# Fitting a nanobody around a helical leucine

A leucine on a surface helix, flanked by a histidine and a serine, lay at the centre of a nanobody's modelled binding site on UPF0125 protein PCNPT3_07540 from Alteromonadales. All structures and binding effects described here were computed, not measured.

Target sequence: MSEMIDIEVVYGLPHKQVLLSVSVPEGSSIEQSLHLSGITQHFPQIIISEAKVGIFSRIEKLDYTLKAGDRIEIYRPLTADPKEMRKLRAAKMAQKNK

Starting nanobody: QVQLVESGGGVVQPGRSLRLSCAASGFTSNTILMGWYRQAPGKQRELVASIVVSTGSTNYADSVKGRFTISRDNSKNTMYLQMNSLKPEDTAVYYCAKFERIRLGRYKGYWGQGTQVTVSS

Predicted complex (target, then binder):
């Protein structure tokens, strides 16, 4: 009776990407699924509550309810370079009106 | 051995409140997430509310936002669901669940047996 859906989590910079496949309970949000995936055990510097995320290149909120086959994309870089972070934030803000 | 036991279900009139409890034995520091799910007759089980143990961040199904509140009492290994302004469509068996990390990148889910909530006049 438990329904599980298969989803993917992609994290990385243009030169390094990691793909995780994970089964999560139906109805799970992006945020919950990121916790279940173990992505922070691979990259401890990721702070899930502050992460910028998307589904198939569409920016989404952390409370978005996943569907089977969804791929969660984590866009926030691991760098401490403030200039790159400003560029990424500006790009995401420009897309949120679409 | 991890066991989850729900309680607090019953029959109530629309607009009334119920508080569900989920007593967990074998509770450990490896718990990632806890939550409440429900299943109405002939329907698939759906998420009602969940809470991330490490941060306290909550998530609710749209149908219950503003009416239901999930909480934990870590000192008693108990999770609660406060259900206010109950509607007939909230009628279902409610299950508590917890998800524990077993190793890097792997987790295991535990489910209770369920408690019936019936909202009817």
């Amino acid at each position: 009776m438990s329904e599980m859906i298969d989803i993917e989590v992609v994290y990385g910079l243009p030169h390094k990407q990691v793909l995780l496949s994970v089964s999560v309970p139906e109805g799970s949000s992006i945020e919950q699924s990121l916790h279940l995936s173990g992505i922070t055990q691979h990259f401890p510097q990721i702070i899930i509550s502050e992460a910028k995320v998307g589904i198939f290149s569409r920016i989404e909120k952390l409370d978005y309810t996943l569907k089977a086959g969804d791929r969660i994309e984590i866009y926030r870089p691991l760098t401490a370079d403030p200039k790159e972070m400003r560029k990424l934030r500006a790009a995401k803000m420009a897309q949120k009106n679409k | 051995q991890v066991q989850l036991v729900e309680s607090g279900g019953g029959v109530v009139q629309p607009g009334r409140s119920l508080r569900l409890s989920c007593a967990a034995s074998g509770f450990t520091s490896n718990t990632i997430l806890m939550g409440w799910y429900r299943q109405a007759p002939g329907k698939q089980r759906e998420l009602v509310a969940s809470i991330v143990v490490s941060t306290g961040s909550t998530n609710y199904a749209d149908s219950v936002k503003g009416r239901f509140t999930i909480s934990r009492d870590n000192s008693k290994n108990t999770m609660y669901l406060q259900m206010n302004s109950l509607k007939p469509e909230d009628t279902a068996v409610y299950y508590c669940a917890k998800f524990e990390r077993i190793r890097l990148g792997r987790y295991k889910g535990y489910w209770g047996q369920g408690t019936q909530v019936t909202v009817s006049s």

Numbering runs sequentially along each chain, without an antibody scheme. The binder's three variable loops, CDR1 to CDR3, gathered around the target helix carrying Gln32, His35 and that leucine, Leu36. A script made each candidate from the running best, and substitutions were kept only when they improved the prediction.

## 1. p.Leu33Gln

Leu33, in the binder's CDR1, rested against target Gln32 and Leu36. Changing it to glutamine sharply reduced predicted binding relative to the starting design. No reliable pose emerged, perhaps because a polar amide was a poor partner for the target's leucine.

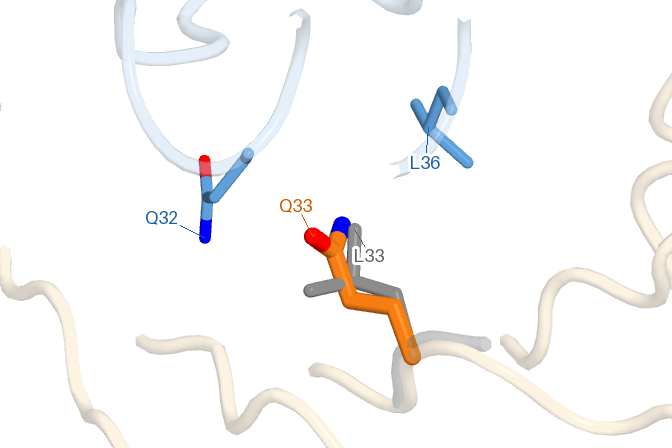
The p.Leu33Gln substitution on the earlier pose, with the old side chain gray, the new one orange, and target Gln32 and Leu36 blue. The close-ups each come from a single predicted structure, whose polar contacts are dashed; the text follows the consensus of the predictions, so the two can differ.

## 2. p.Tyr107Phe

Binder Tyr107, in CDR3, touched target Leu36 and hydrogen-bonded to the backbone of Ser23. With phenylalanine there, the binder was predicted to underperform the running best. The ring kept target Leu36 and reached Met4, but the hydrogen bond vanished and the pose shifted, taking binder Ile32 and Val52 off target His35. The hydroxyl may have helped position this version of the binder.

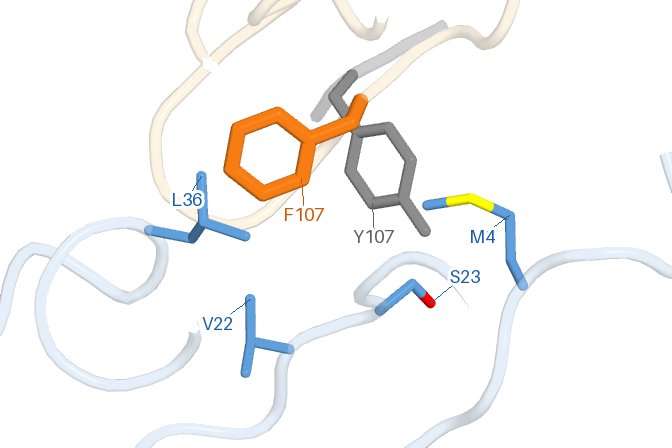
The p.Tyr107Phe substitution in the new pose, with target Met4, Val22, Ser23 and Leu36.

## 3. p.Ser50Leu

In CDR2, binder Ser50 made a hydrogen bond to target Gln32. The leucine variant's computed affinity was far below that of the running best. It could not be placed with confidence. Leucine's side chain cannot form that bond, and its bulk probably crowded the glutamine.

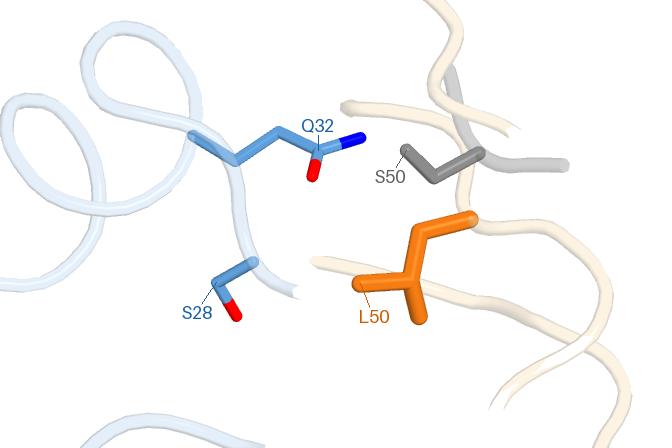
The p.Ser50Leu substitution beside target Ser28 and Gln32.

## 4. p.Arg101Tyr

Binder Arg101, in CDR3, hydrogen-bonded to the backbone of target His35 and Leu36 and leaned on Gln41. Tyrosine improved predicted binding, and this candidate became the running best.

The ring gave up those bonds and lay against target Gly38 and Gln41. Elsewhere, binder Leu104 gained target Leu20 and binder Leu47 moved from target Gly27 to Gln32, although CDR1 lost its packing on target Leu36 and binder Asp62 approached the like-charged target Asp63. The benefit may have come from this wider resettling as much as from the ring itself.

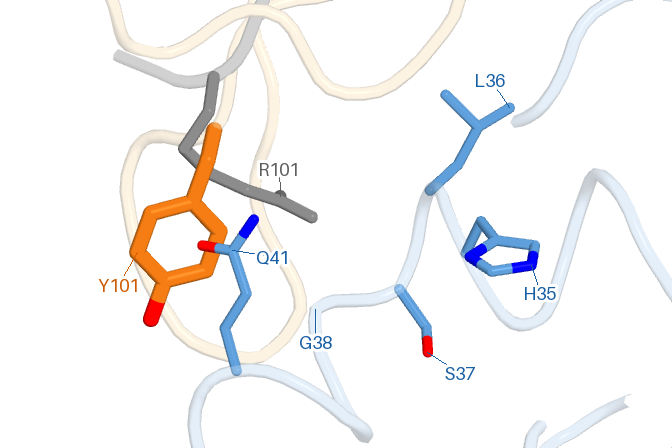
The p.Arg101Tyr substitution with target His35, Leu36, Gly38 and Gln41.

## 5. p.Tyr101Gln/p.Leu104Asn

The binder's new Tyr101 touched target Gly38 and Gln41, while its Leu104 now nestled among target Leu20, Ile39 and His42. With amides at both positions, the binder fell far short of the running best in the prediction. No dependable pose was found. Lost nonpolar packing was a plausible cause, though neither substitution could be blamed alone.

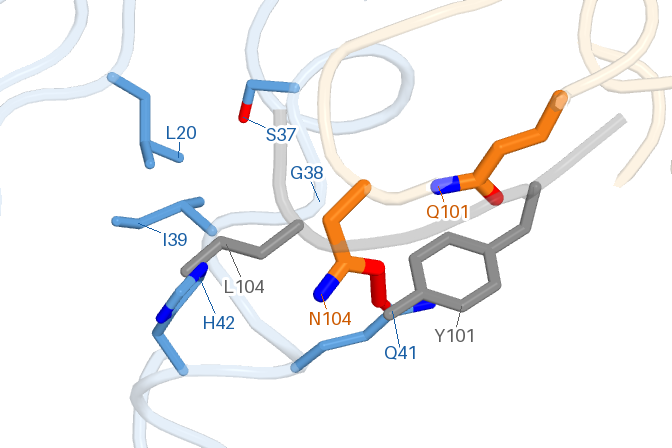
The p.Tyr101Gln/p.Leu104Asn pair with target Leu20, Gly38, Ile39, Gln41 and His42.

## 6. p.Tyr101Arg/p.Leu104Glu

Arginine returned to the binder position facing target Gln41, and glutamate replaced the leucine beside target Leu20, Ile39 and His42. Expected affinity was much lower than the running best's. Binder Glu104 hydrogen-bonded to target His42, but Arg101 only grazed the target, and binder Gly105 lost its backbone bond to target Ser37. The new polar contact apparently could not repay the lost packing.

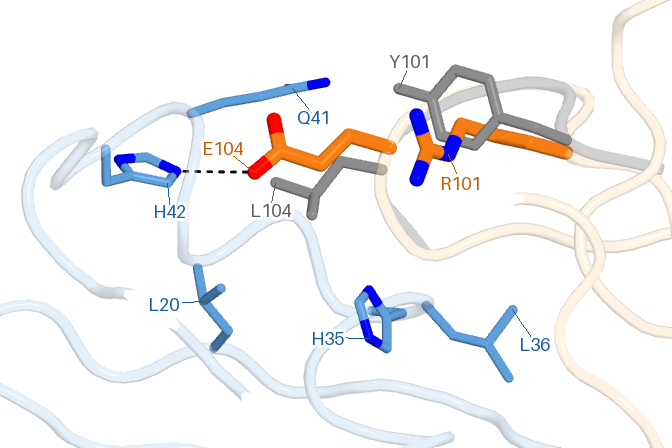
The p.Tyr101Arg/p.Leu104Glu pair in the new pose, with target Leu20, His35, Leu36, Gln41 and His42.

## 7. p.Leu104Pro/p.Gly105Pro

Binder Leu104 covered the patch around target Leu20, and its neighbour Gly105 bonded backbone to backbone with target Ser37. Prolines at both positions greatly weakened modelled binding. The pose was uncertain. Proline restricts the backbone and lacks an amide hydrogen, so the pair probably disrupted the loop's shape.

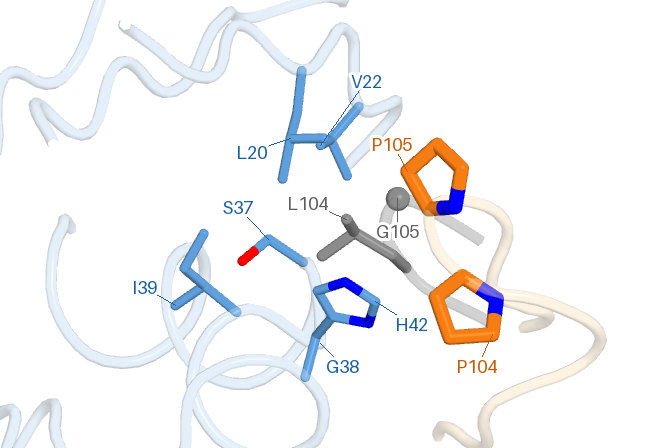
The p.Leu104Pro/p.Gly105Pro pair on the earlier pose, with target Leu20, Ser37, Ile39 and His42.

## 8. p.Arg103Lys

Binder Arg103, also in CDR3, only brushed target Ser37. The binder with lysine was predicted to roughly match the running best, so arginine stayed. Lysine made the same faint contact, suggesting that this exchange of positive side chains lay outside the working interface.

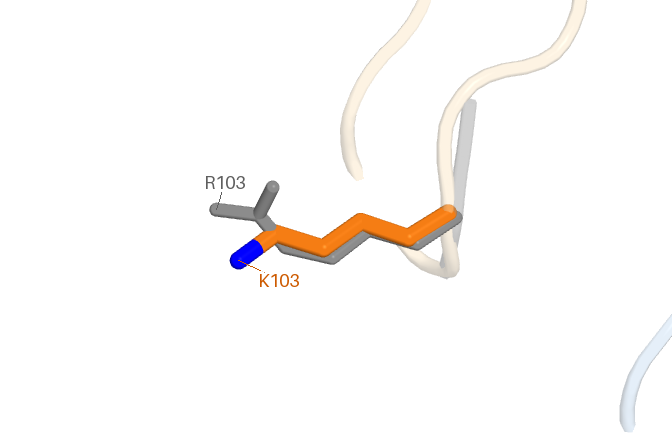
The p.Arg103Lys substitution, with no target residue near enough to draw.

## 9. p.Gly105Lys

This candidate gave a long, charged side chain to binder Gly105, the backbone partner of target Ser37. Its predicted affinity fell far below the running best's. No trustworthy pose resulted. Glycine fits tight spaces and allows unusual backbone angles, and either property might have mattered here.

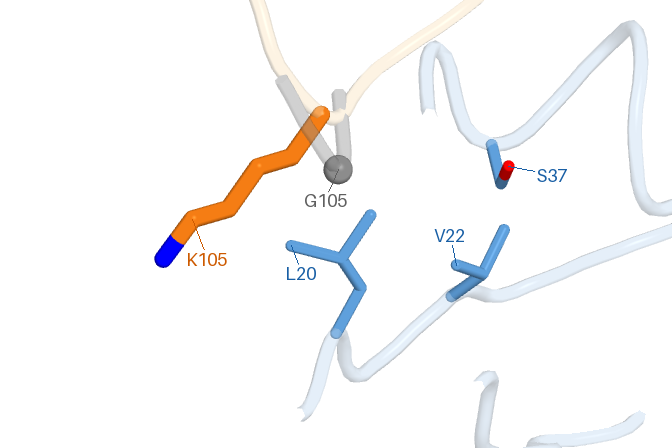
The p.Gly105Lys substitution near target Leu20, Val22 and Ser37.

## 10. p.Tyr101His/p.Tyr107Phe

Binder Tyr101 met target Gly38 and Gln41, while binder Tyr107 lay along target Val22, Ser23, Val24 and Leu36, bonding to the Ser23 backbone. Exchanging both rings did essentially nothing to computed binding, and the tyrosines stayed.

Binder His101 still touched target Gln41. Binder Phe107 lost the hydrogen bond but extended its packing to target Met4 and Pro25. Because phenylalanine alone had hurt in candidate 2, either this broader packing or the accompanying histidine may have compensated.

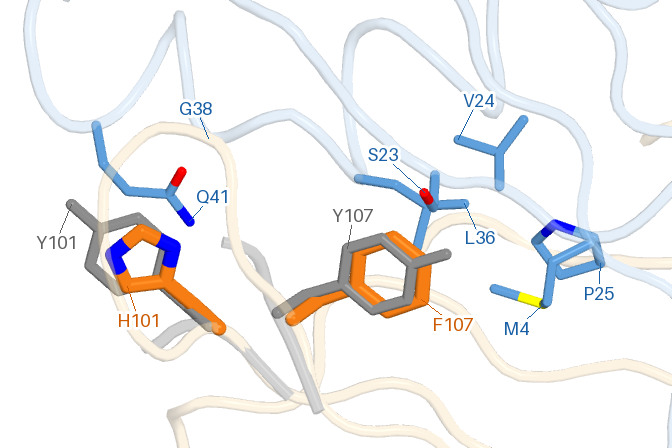
The p.Tyr101His/p.Tyr107Phe pair with target Met4, Ser23, Pro25, Leu36 and Gln41.

## 11. p.Tyr101Thr/p.Leu104Tyr

Threonine replaced the binder's ring at target Gly38 and Gln41, and tyrosine replaced its leucine at target Leu20, Ile39 and His42. This binder was predicted to trail the running best by a wide margin. Its placement was unresolved. One side chain may have been too short or the other too bulky, but the pair did not separate these possibilities.

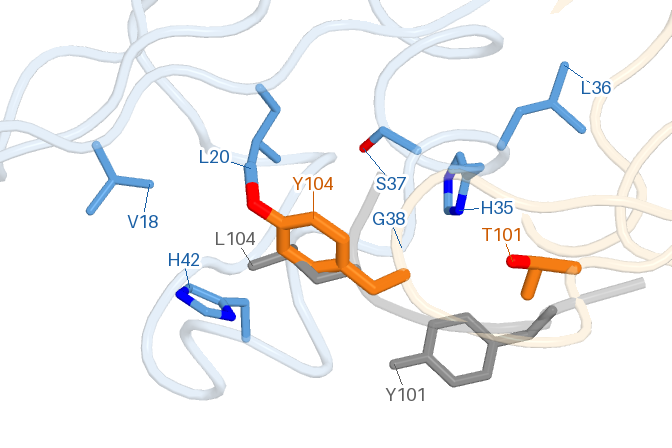
The p.Tyr101Thr/p.Leu104Tyr pair with target Val18, Leu20, Leu36, Gly38 and His42.

## 12. p.Phe99Tyr/p.Leu104Tyr

Binder Phe99, in CDR3, pressed against target Pro25 and Leu36, and binder Leu104 against target Leu20, Ile39 and His42. With tyrosine at both, modelled affinity was much lower than that of the running best. There was no convincing pose to inspect. A hydroxyl in nonpolar surroundings at position 99 or an oversized ring at 104 could have been responsible.

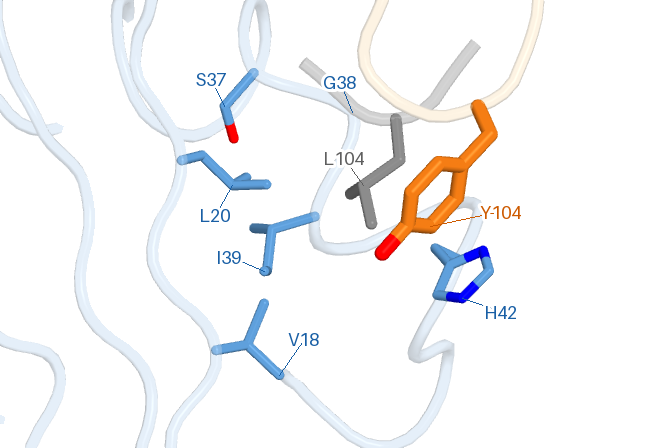
The p.Leu104Tyr substitution on the earlier pose, with target Val18, Leu20, Ile39 and His42.

## 13. p.Arg106Glu

Binder Arg106 made only glancing contact with target Ser37. Reversing its charge left predicted binding about the same, and the substitution was not kept. Glutamate was similarly detached, so charge seemed to matter little at this point in CDR3.

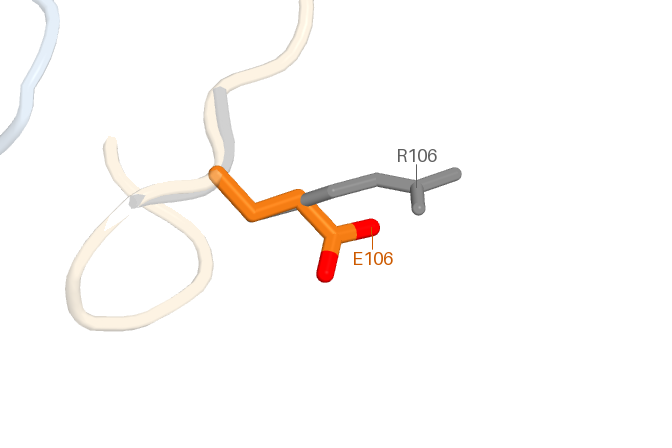
The p.Arg106Glu substitution, with no target residue within drawing range.

## 14. p.Gly105Leu

Binder Gly105, bonded through its backbone to target Ser37, now became leucine. The resulting binder was expected to perform far worse than the running best. It found no reliable pose. With charged and nonpolar replacements faring alike, limited room or backbone geometry looked a likelier explanation than polarity.

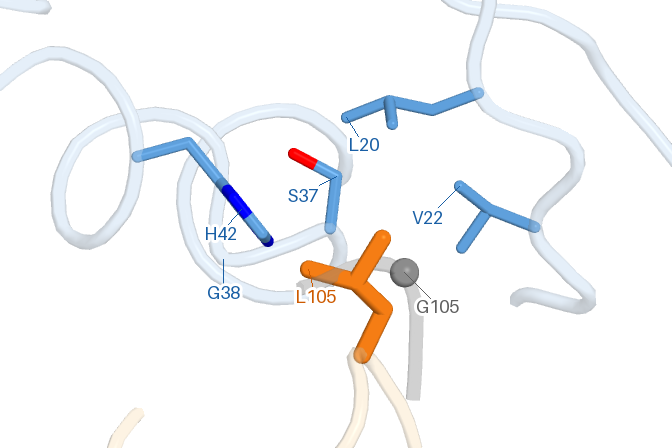
The p.Gly105Leu substitution near target Leu20, Val22, Ser37 and His42.

## 15. p.Ile32Leu/p.Asn59Leu

Binder Ile32, in CDR1, touched target His35, and binder Asn59, in CDR2, hydrogen-bonded to target Ser29. With leucine at both, predicted affinity was higher, making this the new running best.

Binder Leu32 settled on target Leu36, and binder Leu59 lay against target Glu31 and Gln32, polar residues whose carbon stems can still offer a packing surface. Binder Leu33 gained target His35 and Leu36, while binder Leu47 formed a backbone bond with target Gly27. A closer fit along the helix probably helped, though neither substitution was tested alone.

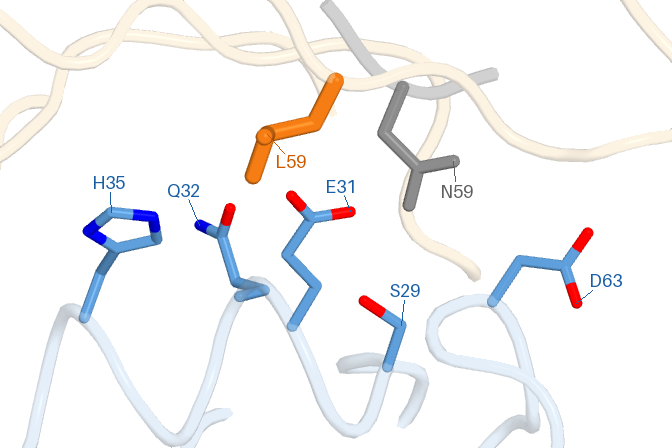
The p.Asn59Leu substitution with target Ser29, Glu31, Gln32, His35 and Asp63.

## 16. p.Leu104Lys

Binder Leu104 still sat among target Leu20, Ile39 and His42. Lysine there greatly reduced computed binding relative to the running best. It reached target Leu20 and His42 but missed Ile39, and binder Ser50 lost its bond to target Gln32. This lone substitution supported what the earlier pairs had suggested: the patch suited a compact, nonpolar side chain.

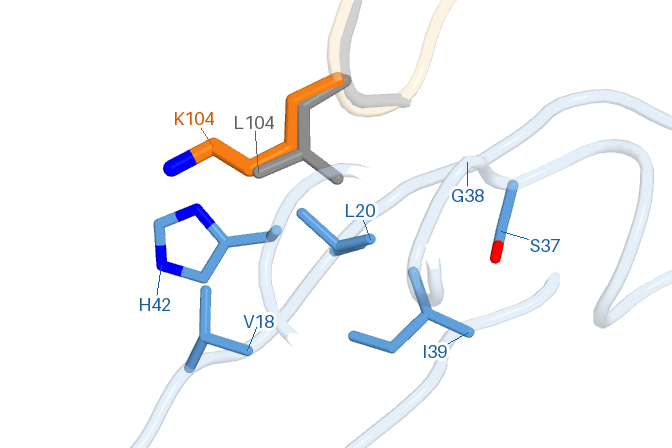
The p.Leu104Lys substitution with target Val18, Leu20, Ile39 and His42.

## 17. p.Tyr101Arg

Binder Tyr101, lying against target Gly38 and Gln41, reverted to arginine. This binder roughly equalled the running best in the prediction, so tyrosine remained. Arginine recovered its bonds to the backbone of target His35 and Leu36, while binder Leu33, Leu104 and Gly105 lost their respective interactions with target Gln32, Leu20 and Ser37. Gains and losses may have cancelled, and tyrosine's earlier advantage seemed to depend on the surrounding sequence.

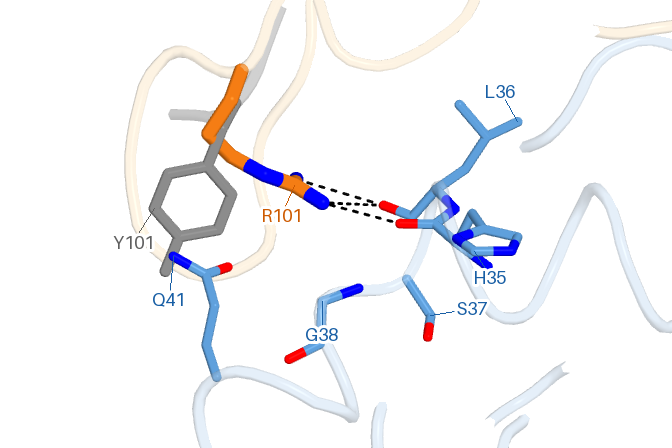
The p.Tyr101Arg substitution beside target His35, Leu36, Gly38 and Gln41.

## 18. p.Leu33Glu/p.Gly105Asn

Binder Leu33 spanned target Gln32, His35 and Leu36, and binder Gly105 held the backbone of target Ser37. The double variant's expected affinity was far below the running best's. Its pose could not be established. Both positions had resisted single substitutions, so a buried charge, a distorted loop or both might have contributed.

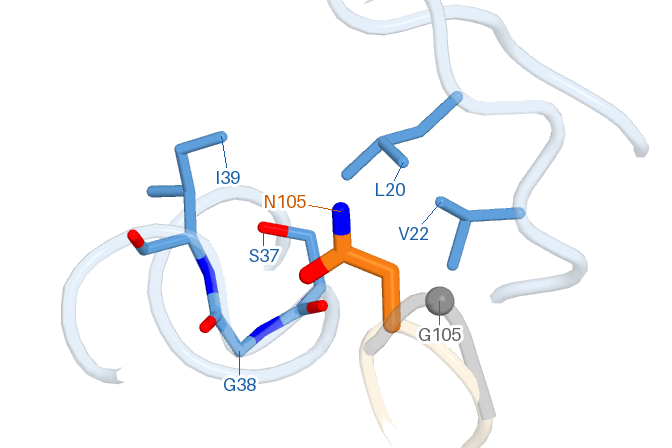
The p.Gly105Asn substitution on the earlier pose, with target Leu20, Val22, Ser37 and Ile39.

## 19. p.Leu32Ala/p.Ser50Thr

Binder Leu32 contacted target Leu36, and binder Ser50 hydrogen-bonded to target Gln32. Shrinking the first and enlarging the second cut predicted binding severely.

Binder Thr50 kept the bond and added packing, but Ala32 scarcely reached the target. Binder Leu33 lost target His35, and framework interactions with target Glu26 and Ser28 dropped away, despite new CDR2 contacts with target Glu31 and Asp63. A gap left by alanine or crowding by threonine's methyl group could have unsettled the fit.

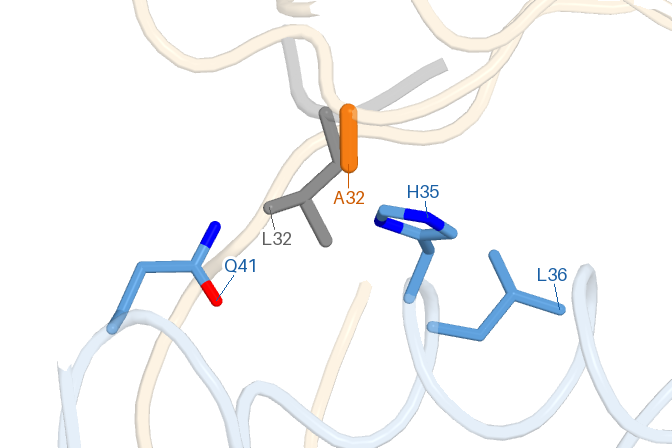
The p.Leu32Ala substitution with target His35, Leu36 and Gln41.

## The final design

Candidate 15 was the overall best, carrying p.Ile32Leu/p.Asn59Leu/p.Arg101Tyr. It was predicted to bind far better than the starting nanobody, with a confidently modelled interface.

Final sequence: QVQLVESGGGVVQPGRSLRLSCAASGFTSNTLLMGWYRQAPGKQRELVASIVVSTGSTLYADSVKGRFTISRDNSKNTMYLQMNSLKPEDTAVYYCAKFEYIRLGRYKGYWGQGTQVTVSS

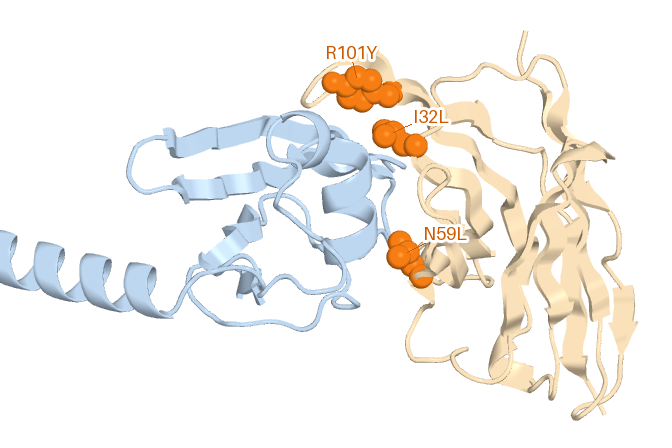
The final complex, with the target pale blue, the binder pale orange and the side chains changed from the start as orange spheres.

## What this target wants from a binder

Along the target helix from Glu31 to Leu36, the predictions favored nonpolar packing from binder leucines at 32, 33 and 59, with a small serine at 50 bonding to target Gln32. The binder's framework added support, with Tyr37 and Trp111 on target Pro25 and a salt bridge from binder Lys65 to target Asp63, though these were never varied.

In CDR3, they favored leucine at 104 against target Leu20, Ile39 and His42, followed by glycine at 105 for the backbone bond to target Ser37. Binder Phe99 and Tyr107 covered target Leu36, with tyrosine the safer ring at 107. Tyrosine also suited binder position 101, although arginine matched it in the final background. Binder positions 103 and 106 tolerated the substitutions tried.

The predictions argued against polar residues at binder position 33, bulk at 50, and any departure from glycine at 105. They also disfavored replacing the leucine at 104, where every charged, polar, aromatic or proline variant, alone or paired, was expected to bind far worse.